The target was an SRPBCC domain-containing protein from Streptomycetaceae.

Target sequence: MTVTHPWPWPPAHQPDRSALAVHNDVTTDLSPHDLWPVLLAAANWPTWYANARHVVLPPGQRHLALGTTFTWTTFHLRIESTVRECVPESRLAWDGRALGAAGYHRWALHPTAGGGTHLVTEEVQHGPAARLAAPAMRRALQRRHQIWLEGLVRHTRRNLA

Starting minibinder: MSRRERYIAALERARRRYEERGDRDSPAYKGLERILELAKAGRISDEELLFVVSVVYSMELDD

Predicted structure:
């Protein structure tokens, strides 16, 4: 079990005040150093994660960085996201907006004792329709986000082979 | 079929998948029933329906 350090959510994105919150994780023998650049290369997500499409970063930029605004399609919704937190090999977070929807997504890479990673991804979403449908939406988000997490691990492993 | 009618049909398919899994008493099933009720009564906007449908039914929309 890795020791987690406090990582507060922004005031506007507290899970207990949001319409829904989802949490996914996986543990792998791949290091944070190996996983990090694959996670940051958002323009390449569509090559290994089908729920990410048409990922557009600023001209000439291939990796997410603090303050990056990027647009992409996920869940068939066109999202504009801005990176709000980016601590190398450790923490990445962005907010996102679509047709009246708003949310916050964050990734944590926690090193394990054997040189691997406990990889976590979490998201909160807002809005009255999301609140009514939260149990079903949570299930769908958790399913897709688990595919994303496990895809990151698989794709990183392929790159090292 | 109108865009709204397609969204309602997609939610009905999602509800049937919960029924097939035996989830009729679950909060997820009840939430879908409530959204469908409001959508059919014209009390939920197209934007709200699109958001819910897109997330809940993402795998089907990829077909």
């Amino acid at each position: 079990m890795t020791v987690t350090h406090p990582w507060p959510w922004p005031p506007a994105h507290q899970p207990d005040r949001s319409a829904l919150a989802v949490h996914n994780d996986v543990t792998t023998d791949l290091s944070p150093h190996d996983l990090w650049p694959v996670l940051l290369a958002a323009a390449n997500w569509p090559t290994w994660y089908a729920n990410a499409r048409h990922v557009v970063l600023p001209p000439g930029q291939r990796h997410l960085a603090l303050g990056t605004t990027f647009t992409w399609t996920t869940f068939h919704l066109r999202i504009e996201s801005t990176v709000r937190e980016c601590v190398p090999e450790s923490r990445l977070a962005w907010d996102g907006r679509a047709l009246g929807a708003a949310g916050y997504h964050r990734w944590a890479l926690h090193p394990t004792a054997g040189g691997g990673t406990h990889l976590v991804t979490e998201e909160v979403q807002h809005g009255p329709a999301a609140r009514l449908a939260a149990p079903a939406m949570r299930r769908a988000l958790q399913r897709r986000h688990q595919i994303w997490l496990e895809g990151l691990v698989r794709h990183t492993r392929r790159n090292l082979a | 079929m109108s865009r709204r009618e397609r969204y309602i049909a997609a939610l009905e398919r999602a509800r049937r998948r919960y029924e097939e899994r035996g989830d009729r008493d679950s909060p997820a099933y009840k939430g879908l029933e409530r959204i469908l009720e409001l959508a059919k009564a014209g009390r939920i906007s197209d934007e709200e329906l699109l958001f819910v449908v897109s997330v809940v039914y993402s795998m089907e929309l990829d077909d």

The structures and binding outcomes below are all computer predictions, not measurements.

## Trial 1: Ser54Leu

Ser54, on the binder's third helix, rested against target Leu77. The predicted affinity with Ser54Leu trailed that of the starting design, which was kept. The variant could not be placed reliably on the target. Pairing two leucines sounds attractive, but there may have been too little room here for a side chain much larger than serine.

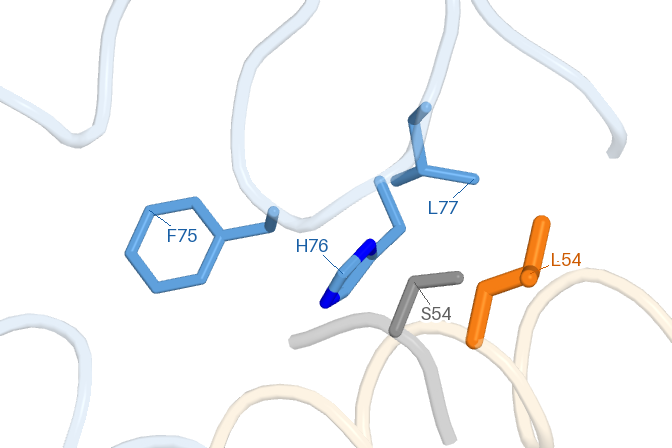
Ser54Leu beside target Phe75, His76 and Leu77, with the old side chain in gray, the new one in orange and target residues in blue. Throughout, dashed lines are the polar contacts of just the one model drawn; the text follows the consensus of the predictions, so the two can differ.

## Trial 2: Pro27Glu, Ser54Leu, Asp62Glu

Ser54Leu came up again with two other changes. Binder Pro27, on the second helix, touched target Pro135, while binder Asp62 hydrogen-bonded to target His76 and formed a salt bridge with target Arg144. In this variant, modelled recognition of the target was poorer, and the starting design stayed. No dependable binding arrangement emerged. Ser54Leu had already hurt alone and could have explained the loss, so little could be concluded about the glutamates.

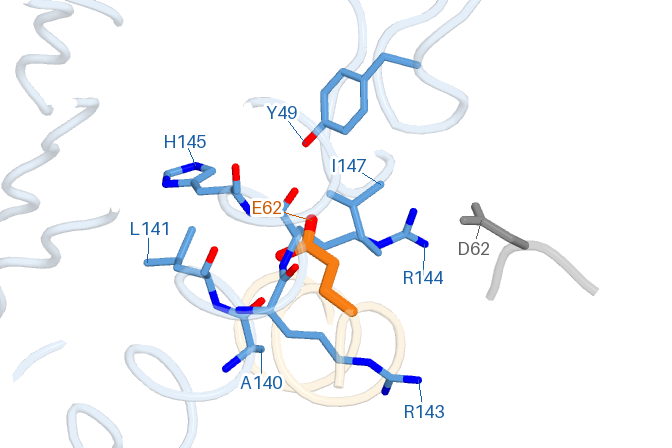
Asp62Glu, with the variant laid onto the earlier design's pose, near target residues including Ala140, Arg143 and Arg144.

## Trial 3: Pro27Glu

This time only the binder proline facing target Pro135 was replaced. The short version for Pro27Glu: likely no change in predicted binding, and it was not kept. The glutamate still lay against Pro135, and binder Phe51 picked up target Ala130. The proline ring was apparently dispensable, perhaps because glutamate's methylene groups could supply a similar contact.

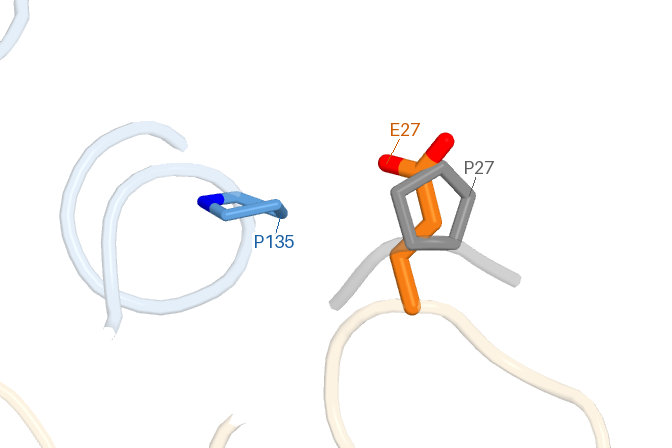
Pro27Glu next to target Pro135.

## Trial 4: Leu61Glu

Leu61, near the end of the binder's third helix, leaned on target His76. The computed affinity with Leu61Glu roughly equalled that of the starting design, which remained the best design so far. The glutamate kept the His76 contact and added a hydrogen bond to it. The binder also shifted, bringing its Ile44 onto target Leu132 and taking its Pro27 off target Pro135, among other exchanges. The gains and losses may have cancelled.

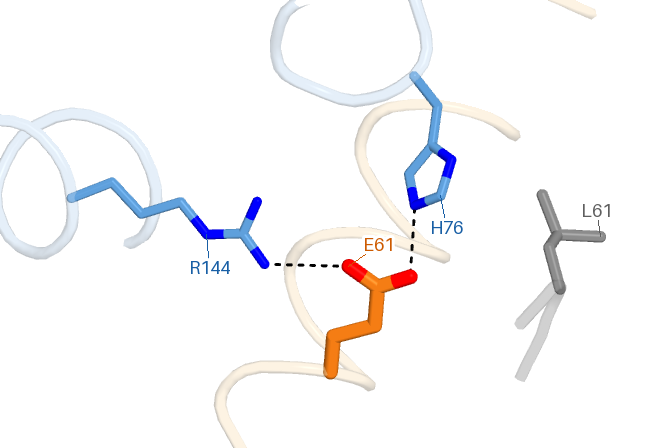
Leu61Glu with target His76 and Arg144, the old binder laid onto the new pose.

## Trial 5: Arg34Lys

Binder Arg34, on the second helix, only grazed target Leu132. In the Arg34Lys variant, predicted recognition was intact but no better, so arginine stayed. The lysine settled more fully against Leu132, while binder Ile35 lost target Ala133. The swap preserved a long, positively charged side chain, which probably explained its lack of effect.

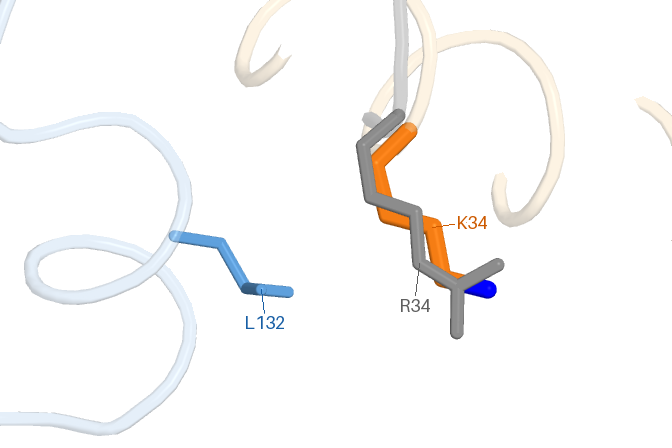
Arg34Lys alongside target Leu132.

## Trial 6: Tyr18Leu, Glu48Met, Met59Arg

Binder Tyr18, on the first helix, brushed target Ala136 and Arg139. On the binder's third helix, Glu48 touched target Ala129, and Met59 lay against target Arg143 and Arg144. The short version for these changes: binding was expected to be worse, and none was kept. The variant had no trustworthy placement. An arginine facing two target arginines could have been repelled, but losing the tyrosine might also have disturbed the binder's fold.

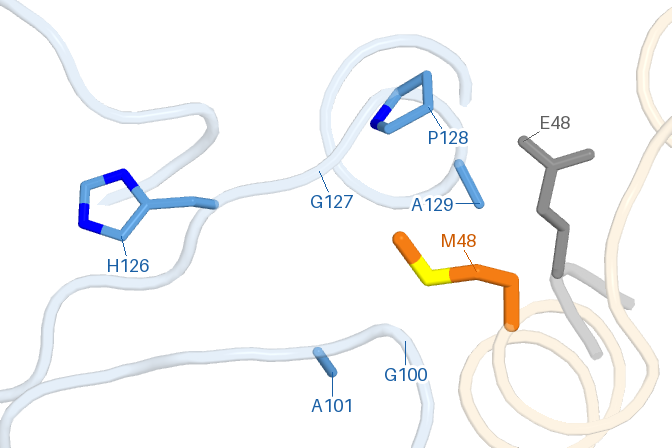
Glu48Met near target residues including Ala101, Pro128 and Ala129.

## Trial 7: Phe51Leu

Binder Phe51 reached from the third helix into a largely nonpolar patch of target Leu77, Ala101, Gln125 and Met137. The modelled affinity with Phe51Leu about matched that of the starting design, and phenylalanine stayed. Leucine retained only Ala101 and Met137, and farther along the helix some contacts with target Phe75 and His76 disappeared. A smaller hydrophobic residue seemed adequate, though the contacts did not explain why those losses cost so little.

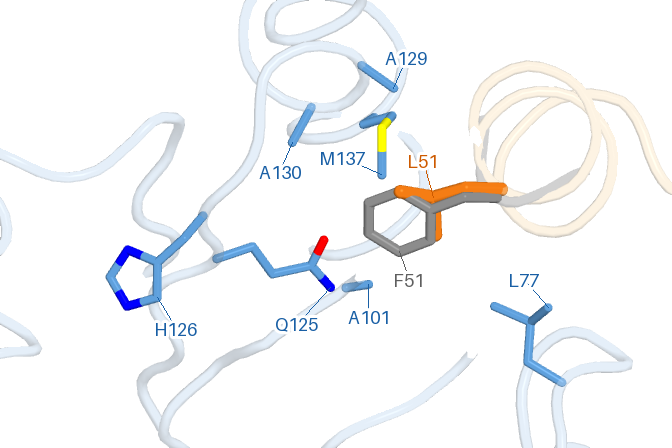
Phe51Leu among target residues including Leu77, Ala101, Gln125 and Met137.

## Trial 8: Asp23Asn

Asp23 sat in a binder loop, just within reach of target Arg139. In the Asp23Asn variant, computed recognition was essentially unchanged, and the starting design stood. The asparagine made no lasting contact with the target. Any attraction between the original acid and the arginine was probably too marginal to matter.

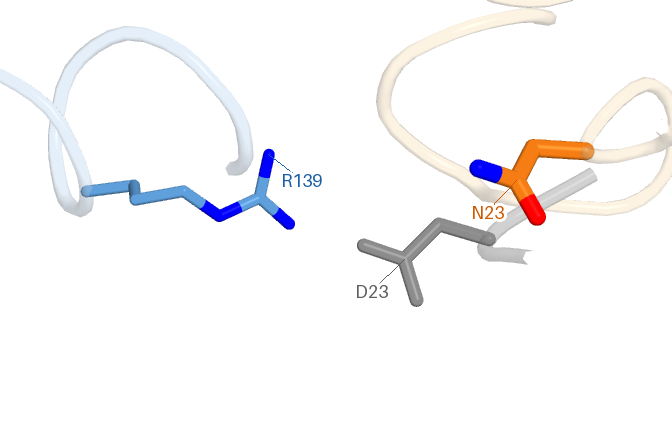
Asp23Asn with target Arg139.

## Trial 9: Glu48Phe, Ser58Trp, Leu61Asp

All these changes fell on the binder's third helix. Its Glu48 touched target Ala129, its Leu61 touched target His76, and its Ser58 sat against target Phe75, with a backbone-mediated hydrogen bond to target Arg144. In short, the prediction was worse binding, and the set was dropped. No convincing complex was obtained. Fitting tryptophan into a serine's space was a plausible problem, although the other changes could have contributed.

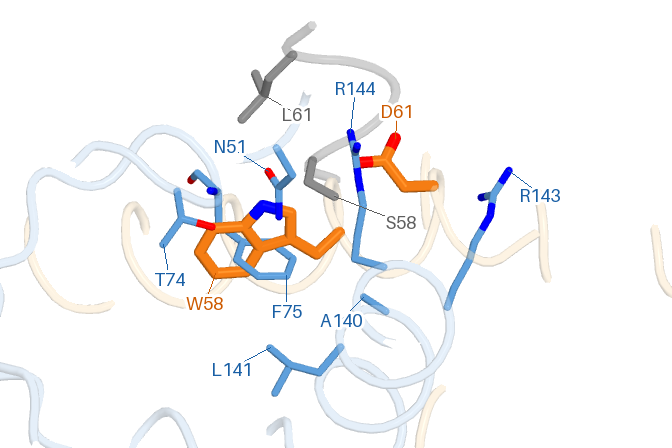
Ser58Trp and Leu61Asp, with the variant laid onto the earlier design's pose, near target residues including Phe75, Ala140 and Arg144.

## Trial 10: Pro27Glu, Leu61Glu, Asp62Glu

Here glutamate replaced binder Pro27 (against target Pro135), binder Leu61 (against target His76) and binder Asp62 (paired with target His76 and Arg144). The predicted affinity conferred by the combination exceeded that of the starting design, making this the best design so far.

Binder Glu27 kept target Pro135 and gained a salt bridge to target Arg138. Binder Glu61 hydrogen-bonded to target His76, and binder Glu62 both lay along target Arg144 and formed a salt bridge with it. Nonpolar contacts moved too, with binder Phe51 gaining target Leu99 and Ala129, and binder Val55 losing target Leu141. Long acidic side chains probably suited this arginine-rich surface. Since Pro27Glu and Leu61Glu had each been neutral alone, the gain could have come from Asp62Glu or from the changes acting together.

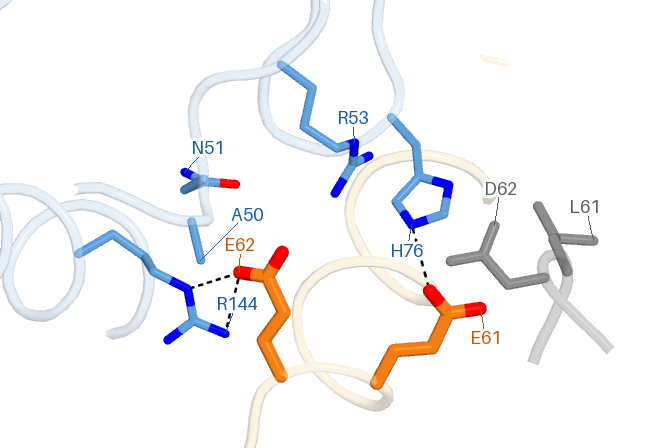
Asp62Glu and Leu61Glu near target residues including Arg53, His76 and Arg144, with the old binder laid onto the new pose.

## Trial 11: Glu27Pro, Phe51Glu, Ser58Ala

Binder Glu27 now engaged target Pro135 and Arg138, and binder Ser58 touched target Phe75 and His76. Binder Phe51 was surrounded by target Leu77, Leu99, Ala101, Ala129 and Ala133. With all three replaced, predicted recognition was far poorer than in the best design so far, which was retained. The variant found no reliable position. Burying a charge in the nonpolar patch was the likeliest cause, though removing an acid and a hydroxyl elsewhere may have added to the loss.

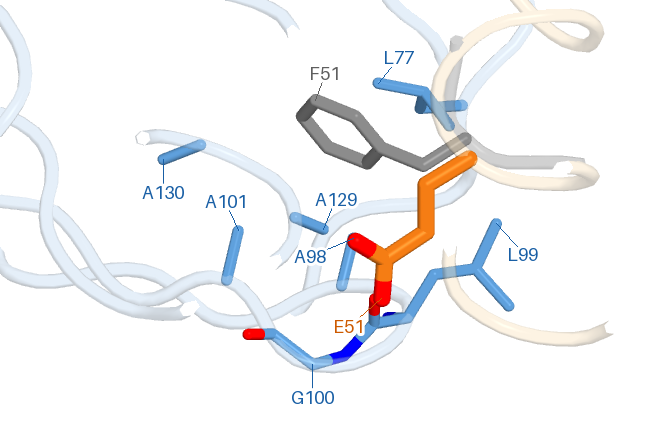
Phe51Glu, with the variant laid onto the earlier design's pose, among target residues including Leu77, Leu99, Ala101 and Ala129.

## Trial 12: Glu47Asp, Phe51Asp, Ser58Tyr

Binder Glu47 lay against target Leu99, with binder Phe51 in the nonpolar patch and binder Ser58 beside target Phe75 and His76. The short version for this set: far worse predicted binding, so it was discarded. The new contacts could not be established. As in the previous trial, an acid at binder position 51 would have had to shed water without a compensating partner, and the tyrosine may also have crowded the target loop.

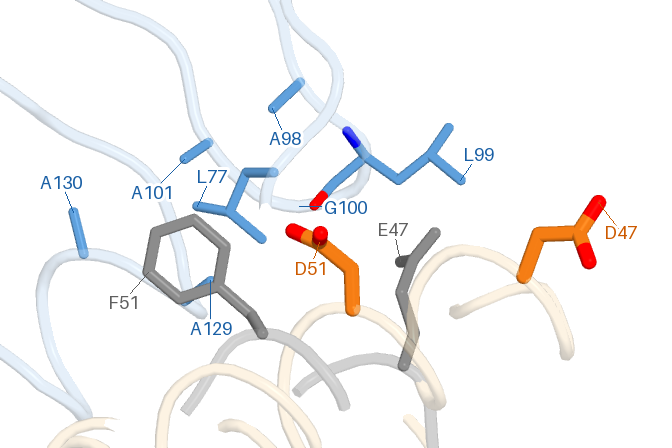
Phe51Asp and Glu47Asp near target residues including Leu77, Leu99, Gly100 and Ala101.

## Trial 13: Ala28Val, Gly31Val, Met59Tyr

Binder Ala28 touched target Ala136 and shared a backbone hydrogen bond with target Pro135. Binder Gly31 skimmed that same proline, and binder Met59 rested on target Ala140. The computed affinity after these changes fell far behind that of the best design so far, and none was adopted. No credible bound arrangement resulted. Enlarging all three residues may have held the binder away from the target helix, but no single change could be blamed.

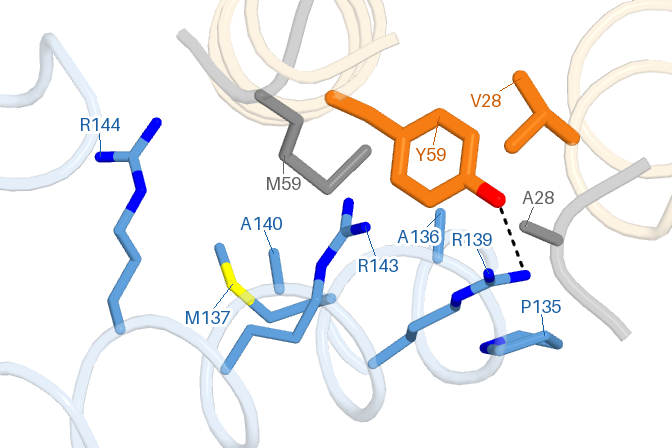
Met59Tyr and Ala28Val with target residues including Pro135, Ala136 and Ala140.

## Trial 14: Ser58Val

Binder Ser58, tucked against target Phe75 and His76, was now changed alone. In the Ser58Val variant, modelled recognition was poorer, so serine stayed. Valine kept Phe75 but not His76. Binder Ser54 also lost target His76, binder Val55 lost target Phe75, and the salt bridge to target Arg138 disappeared, although binder Glu62 gained target Arg143. A branched side chain without a hydroxyl seemed to spoil the close fit against the target loop.

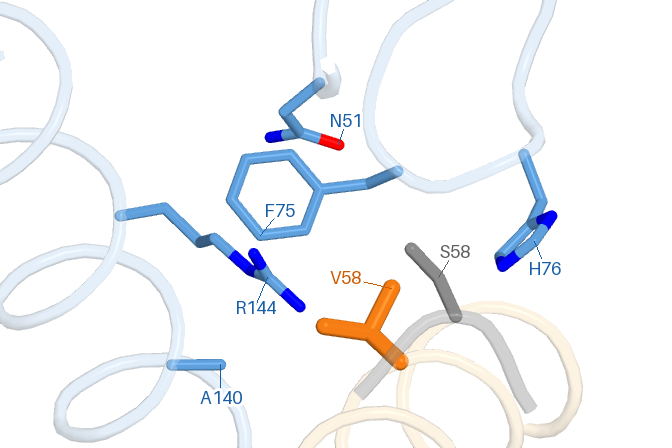
Ser58Val near target residues including Phe75, His76 and Arg144.

## Trial 15: Tyr57Lys

Tyr57, on the binder's third helix, had no consistent contact with the target. The short version for Tyr57Lys: better predicted binding, and the change was carried forward. The lysine had no consistent contact either, and binder Ile35 eased away from target Leu132. The contacts did not explain the gain. Lysine may simply have suited an exposed helical position better.

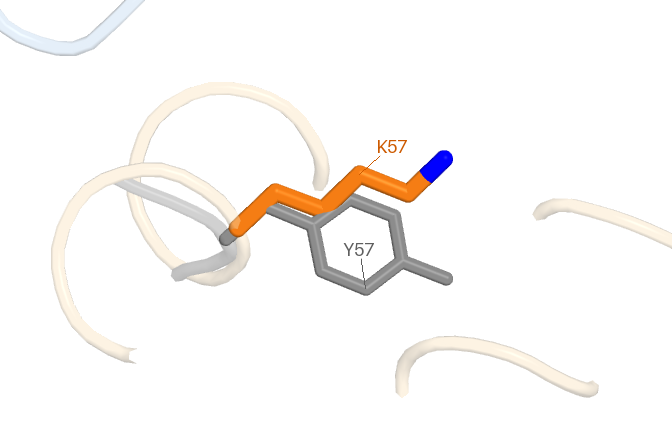
Tyr57Lys, with no target residue close enough to be drawn.

## Trial 16: Ile35Thr

Binder Ile35, on the second helix, by now made only glancing contact with target Leu132. The expected affinity with Ile35Thr surpassed that of the best design so far, and threonine was kept. It touched Leu132 just as lightly, but binder Val52 now reached that leucine. The smaller side chain may have let its neighbours settle closer.

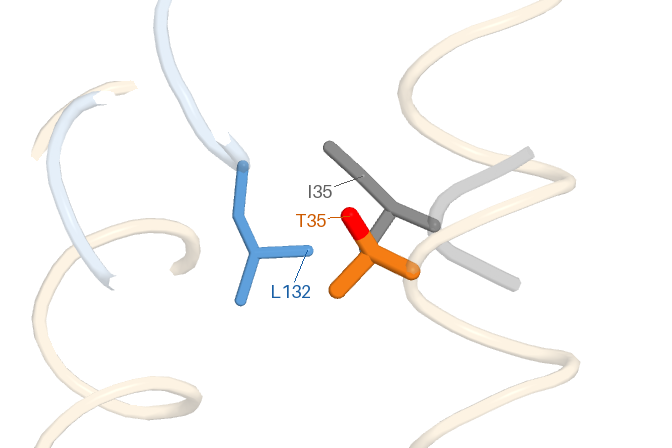
Ile35Thr beside target Leu132.

## Trial 17: Gly31Leu, Glu48Met, Met59Ile

Binder Gly31 scarcely reached target Pro135, binder Glu48 lay on target Pro128 and Ala129, and binder Met59 covered target Ala136 and Ala140. In this variant, predicted recognition was better than in the best design so far, and all three changes were kept.

Binder Leu31 met target Leu132 and Ala133, binder Met48 added Leu132 to its predecessor's contacts, and binder Ile59 covered the same alanines as before. Elsewhere, the binder's Arg34 gained target Leu132 as its Ile44 and Val52 lost it, and its Lys57 reached target His76. More nonpolar coverage around target Leu132 was a reasonable explanation, though no change was isolated. Glu48Met had also appeared in the unsuccessful sixth trial, a reminder that a combination says little about any one member.

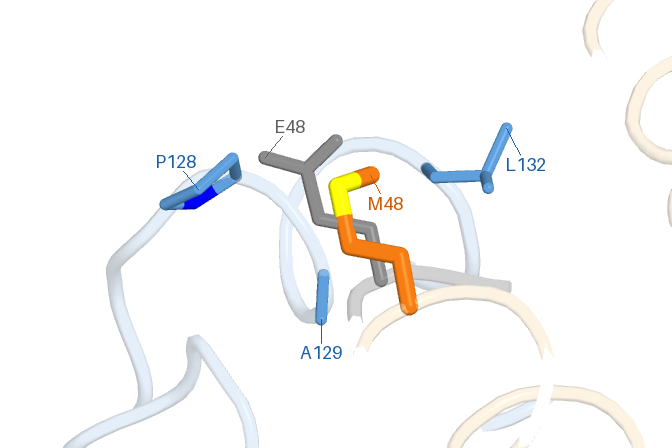
Glu48Met with target Pro128, Ala129 and Leu132.

## The overall best design

Trial 17 gave the overall best design, with a confidently modelled interface and far better predicted binding than the start. It carried Pro27Glu, Gly31Leu, Ile35Thr, Glu48Met, Tyr57Lys, Met59Ile, Leu61Glu and Asp62Glu.

Final sequence: MSRRERYIAALERARRRYEERGDRDSEAYKLLERTLELAKAGRISDEMLLFVVSVVKSIEEED

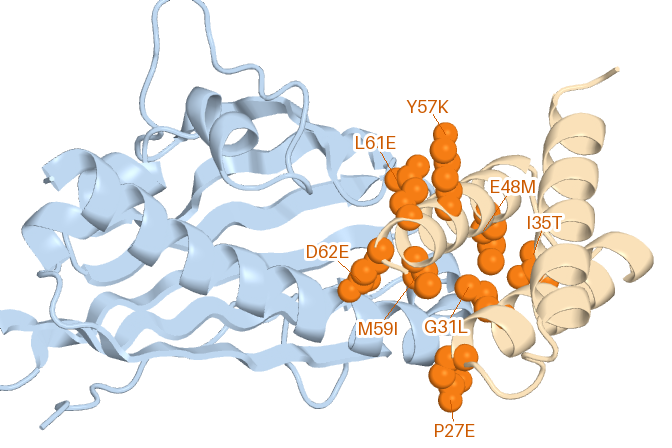
The whole final complex, with the target in pale blue, the binder in pale orange and side chains that differ from the start as orange spheres.

The predictions favored an interface carried by the binder's third helix, supported by the second. Binder position 51 suited a hydrophobic residue facing the patch around target Leu77, Leu99 and Ala101, with phenylalanine retained and leucine tolerated. Leucine, methionine and isoleucine at binder positions 31, 48 and 59 were favored as a group, covering the target's helical surface from Pro128 to Ala140. Small serines suited binder positions 54 and 58, where they ended up hydrogen-bonded to the backbone of the target's Phe75–His76 loop.

At the edges, the predictions favored glutamates together at binder positions 27, 61 and 62. In the final complex, Glu61 hydrogen-bonded to target His76 and Glu62 formed a salt bridge with target Arg143, while Glu27 lay on target Pro135 and Ala136 without its earlier salt bridge. Binder Thr35 and Lys57 each helped despite little direct contact when introduced.

The clearest things to avoid were larger nonpolar replacements for the two serines. Evidence from combined changes also argued against an acid at binder position 51 and, more tentatively, against arginine or tyrosine at 59 and valines at 28 and 31.